Client: The target is a carboxymuconolactone decarboxylase-like domain-containing protein from Chloroflexota: MPSQFDKGLEMRKSVLGEEYVEESFARATDFDRPFQEFITENAWGGVWTRGPLDKKTKSLITLSVLVALRAEGEIGLHTRGAINNGVTPDEIVSLLIHASAYAGVPAAVSSIKIVKKTLQDMGELPS

The starting nanobody, numbered sequentially like the target, is: QVQLQESGGGSVQAGGSLTLSCAASGYTFSRYFMGWFRQAPGKENEGVAAIGSKGTVITYADSVKGRFTISRDNAKDTVYLRMNSLKPEDTAIYYCASGRLGFTKSRDADYWGQGTQVTVSS

Predicted complex (target, then binder):
């Protein structure tokens, strides 16, 4: 039977991309490899695997939380993850408009700049 | 049973070239991170090069950058190490390693080959 770590590894790869996950572990040293193992097992294996919300809905929730926290270092990564899970660019814009009412316009403005650049880099929007 | 089988080792003069191969069997090779390690007499095991499952994530030890090239052929379940501009310091037993995760340390690899000797004469 697959362990929670194994389930987490497959989930993380399916959302964030296999290359990203491989690179994360390849770059890890003794300092941060335990953290990579922890998030793979617990966040990806323990949280992302739970129903009833599907991966697409979870990506919208995750991106909304990152916007509210102004966690700008994570927004690009999870924009890619949202696209991988079937979220459309229009749905992300709708998310940011909605978030402006609750997390403030400046958080949404900062976030849409990162989202737009990420989508352009992915070929989902014209440069 | 997972098996990793190295070949291509031997003796060569300094400045020469060798290509090592490692044939894998008993698992889904295309899902595994691959690497080469080496151990010289009296020295600790050292990571040499590693390559991700799709061939796009590649790392090298500083001591071999620019001289060694790792590659893989997922259709043949084989990983290669092309070694150019060989130095006497490159003399070691070279081991092929495999893992489900990315690794740079020997303790993080899951499977190991038996090793192949590379000897570089002055």
């Amino acid at each position: 039977m697959p362990s929670q770590f194994d389930k987490g590894l497959e989930m993380r790869k399916s959302v964030l991309g296999e290359e990203y996950v491989e690179e994360s572990f390849a770059r890890a040293t003794d300092f941060d490899r335990p953290f990579q193992e922890f998030i793979t097992e617990n966040a990806w294996g323990g949280v992302w695997t739970r129903g009833p919300l599907d991966k697409k809905t979870k990506s919208l929730i995750t991106l909304s939380v990152l916007v509210a926290l102004r966690a700008e270092g994570e927004i690009g990564l999870h924009t890619r993850g949202a696209i991988n899970n079937g979220v459309t660019p229009d749905e992300i814009v709708s998310l940011l408009i909605h978030a402006s009412a609750y997390a403030g316009v400046p958080a949404a403005v900062s976030s849409i700049k990162i989202v737009k650049k990420t989508l352009q880099d992915m070929g989902e929007l014209p440069s | 049973q997972v098996q990793l089988q190295e070949s291509g080792g031997g003796s060569v003069q300094a400045g020469g070239s060798l290509t090592l191969s490692c044939a894998a069997s008993g698992y889904t090779f295309s899902r595994y991170f691959m690497g080469w390690f080496r151990q010289a007499p009296g020295k600790e095991n050292e990571g040499v090069a590693a390559i991700g499952s799709k061939g796009t994530v590649i790392t090298y030890a500083d001591s071999v950058k620019g001289r060694f090239t790792i590659s893989r052929d997922n259709a043949k379940d084989t990983v290669y190490l092309r070694m150019n501009s060989l130095k006497p310091e490159d003399t070691a037993i070279y081991y092929c390693a495999s893992g489900r995760l990315g690794f740079t340390k020997s303790r993080d690899a899951d499977y190991w080959g038996q090793g192949t000797q590379v000897t570089v004469s002055s």

Consultant: Every structure and outcome here is a computed prediction, with nothing measured in a lab.

Client: The first candidate is S53A+T56D+G102T+K105D. Binder S53, T56 and G102 hydrogen-bond to target E22, E19 and R33 respectively, and K105 grazes target D30. Would you keep it or drop it?

Consultant: Drop it; predicted binding suffers badly. No reliable pose emerges. Adding two aspartates near an acidic surface may cause repulsion, though the mutations cannot be judged separately.

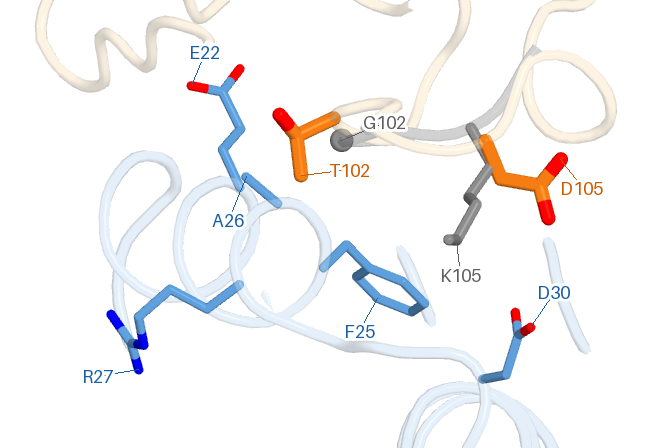
G102T+K105D near target E22, F25, A26, R27 and D30, with old side chains gray, new ones orange and target residues blue. These views use one predicted model apiece and draw its polar contacts as dashes; the description keeps to bonds found in a majority of the models.

Client: Next is F29S+K54S+T56V+L101F. Binder F29 has no steady contact, K54 forms a salt bridge with target E18, T56 bonds to target E19, and L101 rests against target F5, L9 and F25. Where does it land relative to the running best?

Consultant: Above it in predicted binding, so all four mutations carry forward. The pose shifts. Binder S54 touches target E18 and hydrogen-bonds to E22, V56 meets target E19, and S29 stays free. Binder F101 spreads over target F25, A28, R33, Q36 and E37. Its larger ring may cover that patch better, but no mutation earns the credit alone.

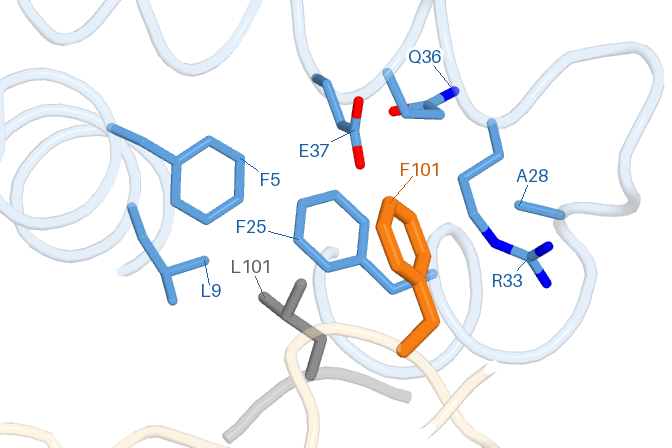
L101F among target F5, L9, F25, A28, R33, Q36 and E37.

Client: In S54Y+V57G+G102L+R107K, binder S54 starts out bonded to target E22, V57 lies against target E22 and E23, G102 skims target F25, A26 and R33, and R107 pairs with target D30. How does it stack up?

Consultant: Far behind the running best in the prediction, with no dependable pose. Tyrosine and leucine may crowd places that suit small residues, while glycine gives up valine's packing.

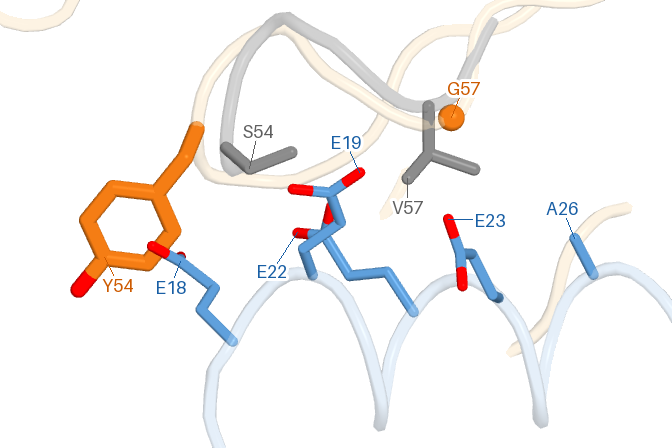
S54Y+V57G overlaid on the earlier pose, near target E18, E19, E22 and E23.

Client: Binder F33 touches target E22 and A26, F101 covers the patch around target F25, and R107 and D108 pair with target D30 and R33 respectively. Would you expect F33W+F101Y+R107Y+D108N to destabilise the complex?

Consultant: Yes, it is predicted to be strongly destabilised. The new contacts are uncertain, but removing the charges behind both salt bridges is a plausible cause.

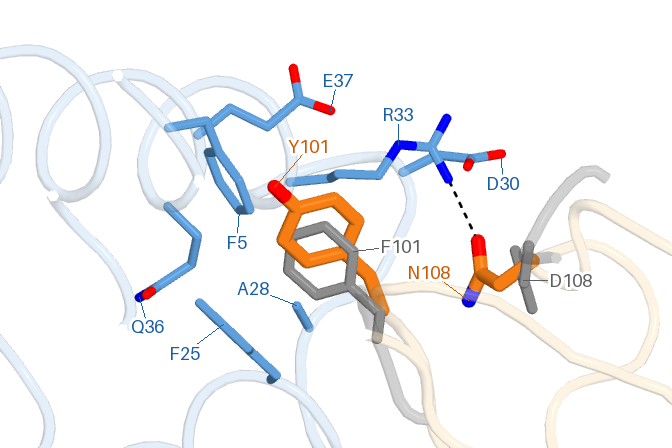
F101Y+D108N near target F25, D30, R33 and E37.

Client: Binder S53 now hydrogen-bonds to target K13, E18 and E22, while K105 has no steady partner. After S53N+K105R, does binding go down?

Consultant: No, predicted binding goes up, making this the running best. Binder N53 bonds to target E18 and, through the backbone, E22, while R105 just reaches target D30. Elsewhere, binder Y27 and S29 pick up target M1 and F5, and binder R31 lets go of target E10 and K13. These exchanges don't clearly explain the gain.

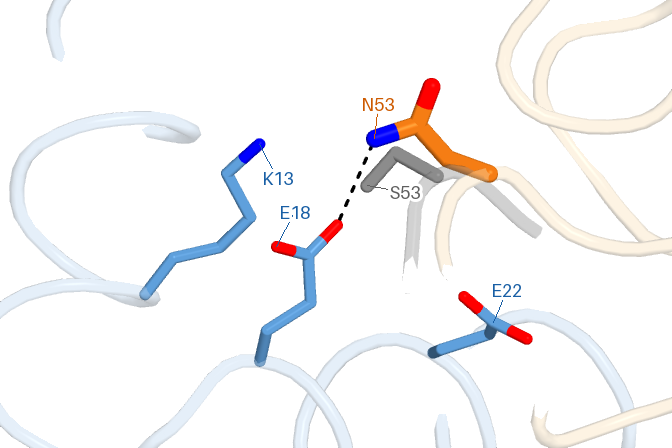
S53N beside target K13, E18 and E22.

Client: Take S54Y+R100L+F101I. Binder S54 contacts target E18 and E22, R100 lies against target F5 and F25 and pairs with E37, and F101 covers its neighbouring patch. Keep or drop?

Consultant: Drop it; modelled binding is much weaker, and the binder cannot be placed with confidence. The lost charge, the lost ring or the bulk at binder position 54 could each contribute.

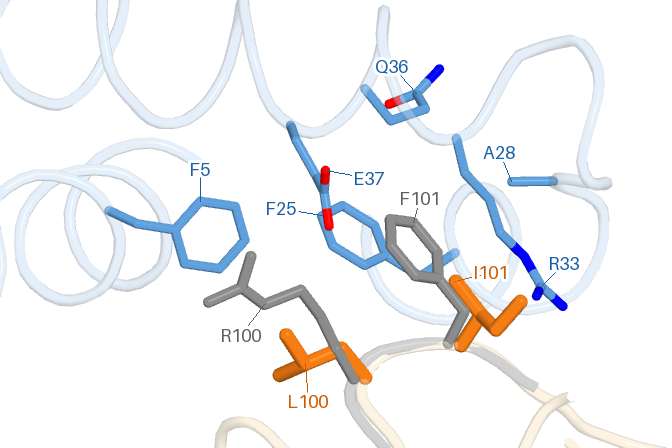
R100L+F101I overlaid on the earlier pose, near target F5, F25, R33 and E37.

Client: Binder Y32 touches target L9, K13, E22 and F25, the G102 backbone bonds to target F25 and R33, and binder T104 has no lasting contact. Where does Y32K+G102P+T104S land?

Consultant: Above the running best in predicted binding, and it takes over. Binder K32 forms a salt bridge with target D6 and touches L9, P102 sits on target A26, and S104 stays free. Binder S30 and R31 also engage target E10 and K13, though the contacts of binder Y27 and S29 fade. Lysine plausibly suits the acidic helix, and proline may stiffen CDR3, the third binding loop.

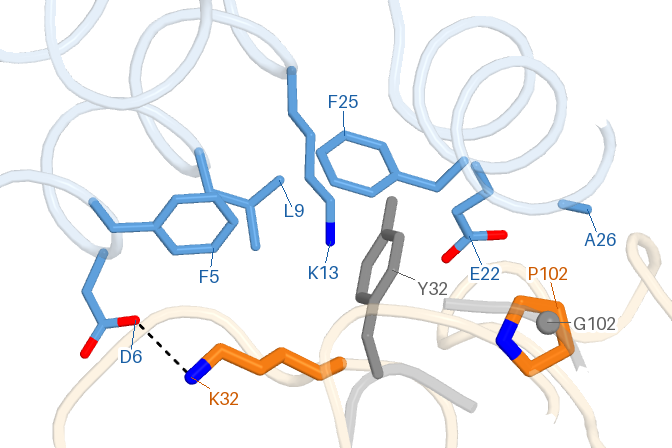
Y32K+G102P with target D6, L9, F25 and A26.

Client: How does T59I+R100D+F101Y stack up? Binder T59 has no steady partner, R100 touches target F5 and pairs with E37, and F101 contacts target F25, A28, R33 and E37.

Consultant: Far behind on computed binding, without a trustworthy pose. Aspartate would put a negative charge beside target E37, probably turning attraction into repulsion.

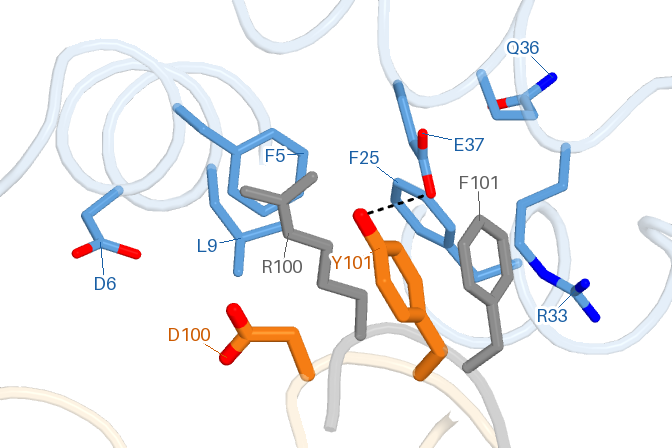
R100D+F101Y near target F5, F25, R33 and E37.

Client: Binder S30 contacts target L9 and E10, K32 pairs with target D6, and V56 and P102 rest on target E19 and A26. Would S30R+K32R+V56F+P102V destabilise the complex?

Consultant: Yes, severely, according to the prediction. Binder R30 loses the serine's contacts, and R31 its bond to target K13. Yet binder R32, F56 and V102 retain their partners, and the latter two add backbone bonds, so contacts alone explain the size of the drop poorly.

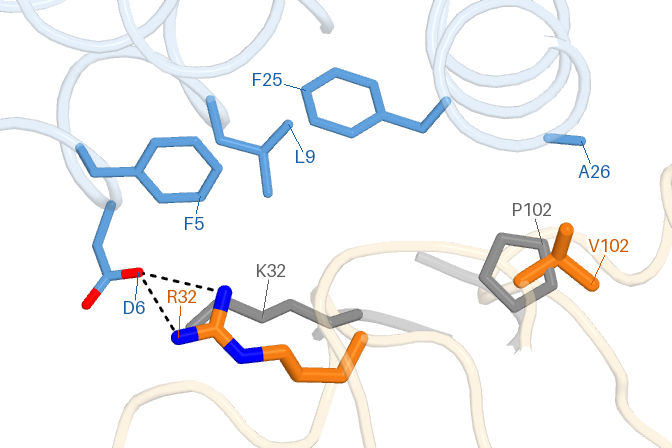
K32R+P102V with target D6, L9, F25 and A26.

Client: Binder G52 grazes target E22, S54 bonds to it, and R100 pairs with target E37. Does binding fall after G52N+S54Y+R100F?

Consultant: Yes, predicted binding falls steeply, and no pose is convincing. Larger residues may crowd target E22, and phenylalanine cannot replace arginine's salt bridge.

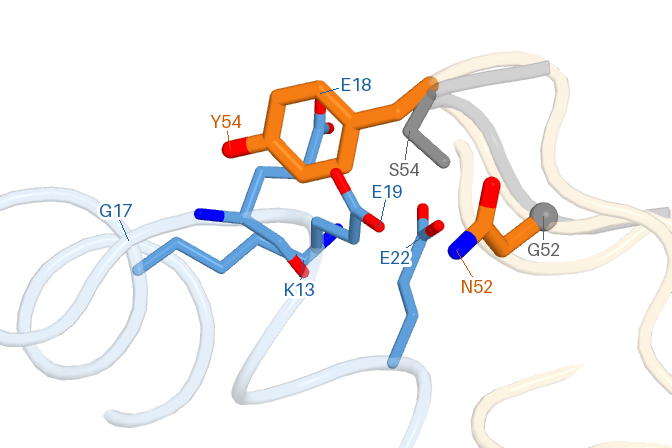
G52N+S54Y overlaid on the earlier pose, near target K13, E18, E19 and E22.

Client: Binder F33 touches target E22, S54 contacts target E18 and E22, and R105 now forms a salt bridge with target D30. Would you keep F33I+S54A+R105I?

Consultant: No, expected binding suffers greatly. The binder adopts a different pose, with A54 against target P2, K7 and E10, and neither isoleucine in steady contact. The serine hydroxyl and arginine charge may have helped hold the previous orientation.

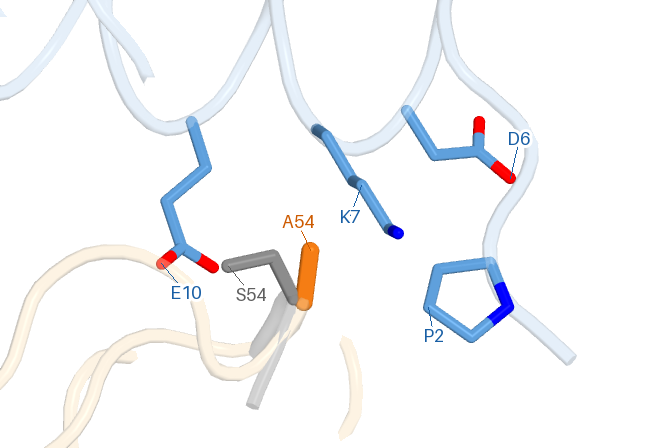
S54A near target P2, D6, K7 and E10, with the old binder overlaid on the new pose.

Client: Where does S29Q+K32R+N53S+R100S land? Binder S29 brushes target P2 and D6, K32 contacts target D6 and L9, N53 bonds to target E18 and E22, and R100 contacts target F5 and E37.

Consultant: Far below the running best, as modelled. Binder Q29 is free, R32 keeps target D6 but not L9, and S53 bonds to target K13, E18 and E22. Binder S100 retains only target F5, making the lost salt bridge to E37 a reasonable suspect.

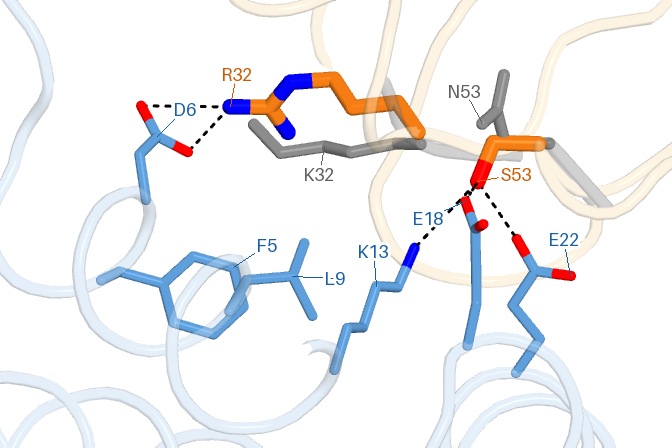
K32R+N53S with target D6, L9, K13, E18 and E22.

Client: S29F+K32Y+N53S restores three starting residues, replacing those same contacts around target D6 and E18. How does it compare?

Consultant: Far behind in predicted binding, with no settled pose. Each residue is tolerated in earlier designs, which suggests that its value depends on the surrounding mutations.

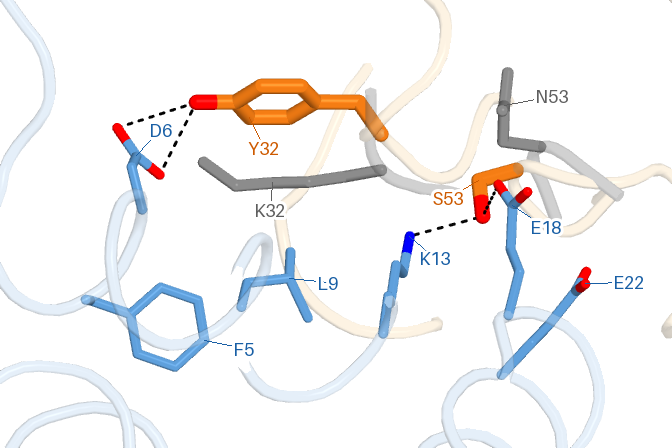
K32Y+N53S near target D6, L9, K13, E18 and E22.

Client: Binder S54 hydrogen-bonds to target E22, and P102 rests on target A26. Would you expect S54G+P102V to destabilise the complex?

Consultant: Yes, a large loss of stability is predicted, and the placement is unreliable. Both mutations could loosen their loops, and glycine also removes the hydroxyl.

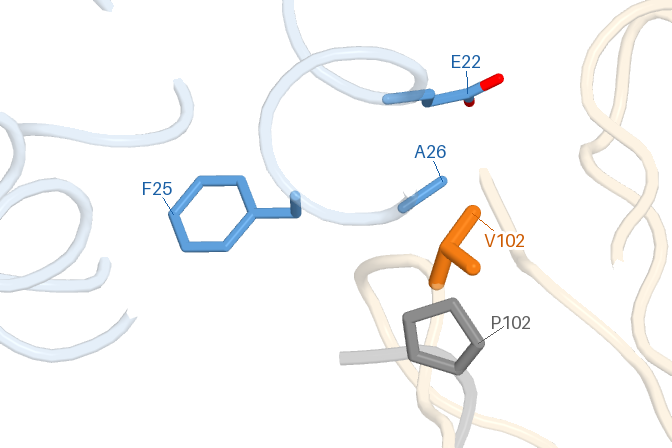
P102V near target E22, F25 and A26.

Client: Binder S30 contacts target L9 and E10, the R31 backbone bonds to target K13, and G52 skims target E22. After S30N+R31N+G52S, does binding go down?

Consultant: No, predicted binding stays about level, and the running best is unchanged. Binder N30 loses contact, while S52 gains a hydrogen bond to target E22, perhaps compensating. Binder N31 keeps the backbone bond, which needs no particular side chain.

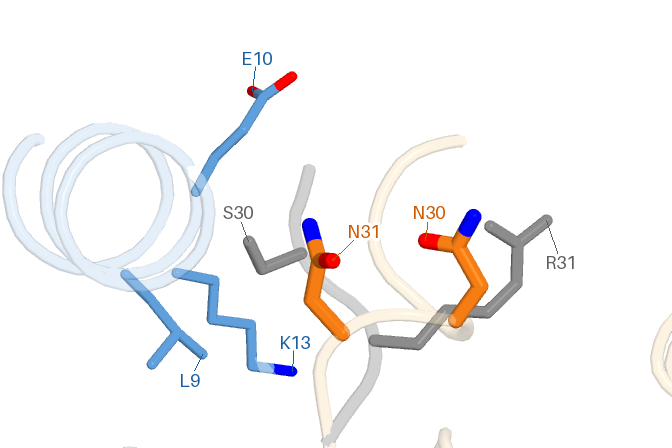
S30N+R31N near target L9, E10 and K13, with the old binder overlaid on the new pose.

Client: F33N+S54H changes two binder residues that both contact target E22. Keep or drop?

Consultant: Drop it; computed binding is far worse, with no credible pose. Asparagine offers less packing surface than phenylalanine, and histidine may be too large for the serine's place.

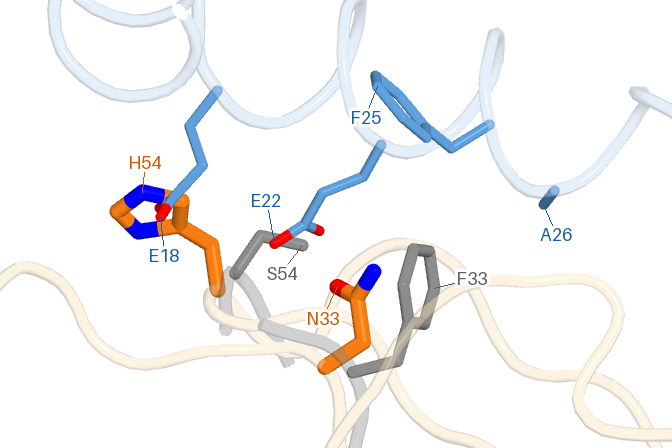
F33N+S54H overlaid on the earlier pose, near target E18, E22, F25 and A26.

Client: Where does S29D+G52A+N53D+F103V land? Binder S29, G52 and F103 lightly touch target D6, E22 and R33 respectively, and binder N53 bonds to target E18 and E22.

Consultant: Far below the running best in the prediction. Binder A52 meets target E22 and V103 is free, while D29 sits against the like-charged target D6 and binder D53 loses the asparagine's hydrogen bonds. Repulsion between acidic groups is the likely problem.

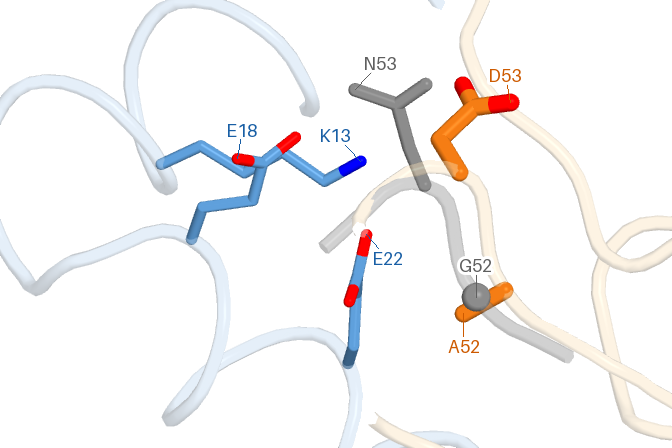
G52A+N53D beside target K13, E18 and E22.

Client: Which design is best overall?

Consultant: The one carrying F29S+Y32K+S53N+K54S+T56V+L101F+G102P+T104S+K105R. Its predicted binding is far better than the starting nanobody's, with moderate confidence in the interface.

Its sequence is: QVQLQESGGGSVQAGGSLTLSCAASGYTSSRKFMGWFRQAPGKENEGVAAIGNSGVVITYADSVKGRFTISRDNAKDTVYLRMNSLKPEDTAIYYCASGRFPFSRSRDADYWGQGTQVTVSS

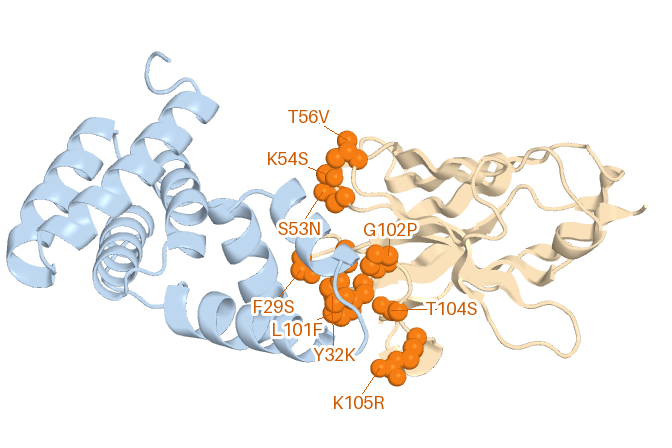
The final complex, with the target pale blue, the binder pale orange and side chains that differ from the start as orange spheres.

Client: What does this target want from a binder?

Consultant: The predictions favor well-placed positive charges on this acidic surface: binder K32, R100 and R105 opposite target D6, E37 and D30. They favor compact polar residues for hydrogen bonding, with binder N53 and S54 at target E18 and E22, and binder S30 at target E10. Packing comes from binder F101 around target F25, P102 on target A26, and binder F33, V56 and V57 along target E19, E22 and E23.

They disfavor new aspartates near the target's acidic residues, and extra arginines are no automatic gain. Every candidate replacing binder F33, S54, R100, F101 or P102 fares far worse. Because the mutations always come in groups, these preferences remain inferences about combinations of residues.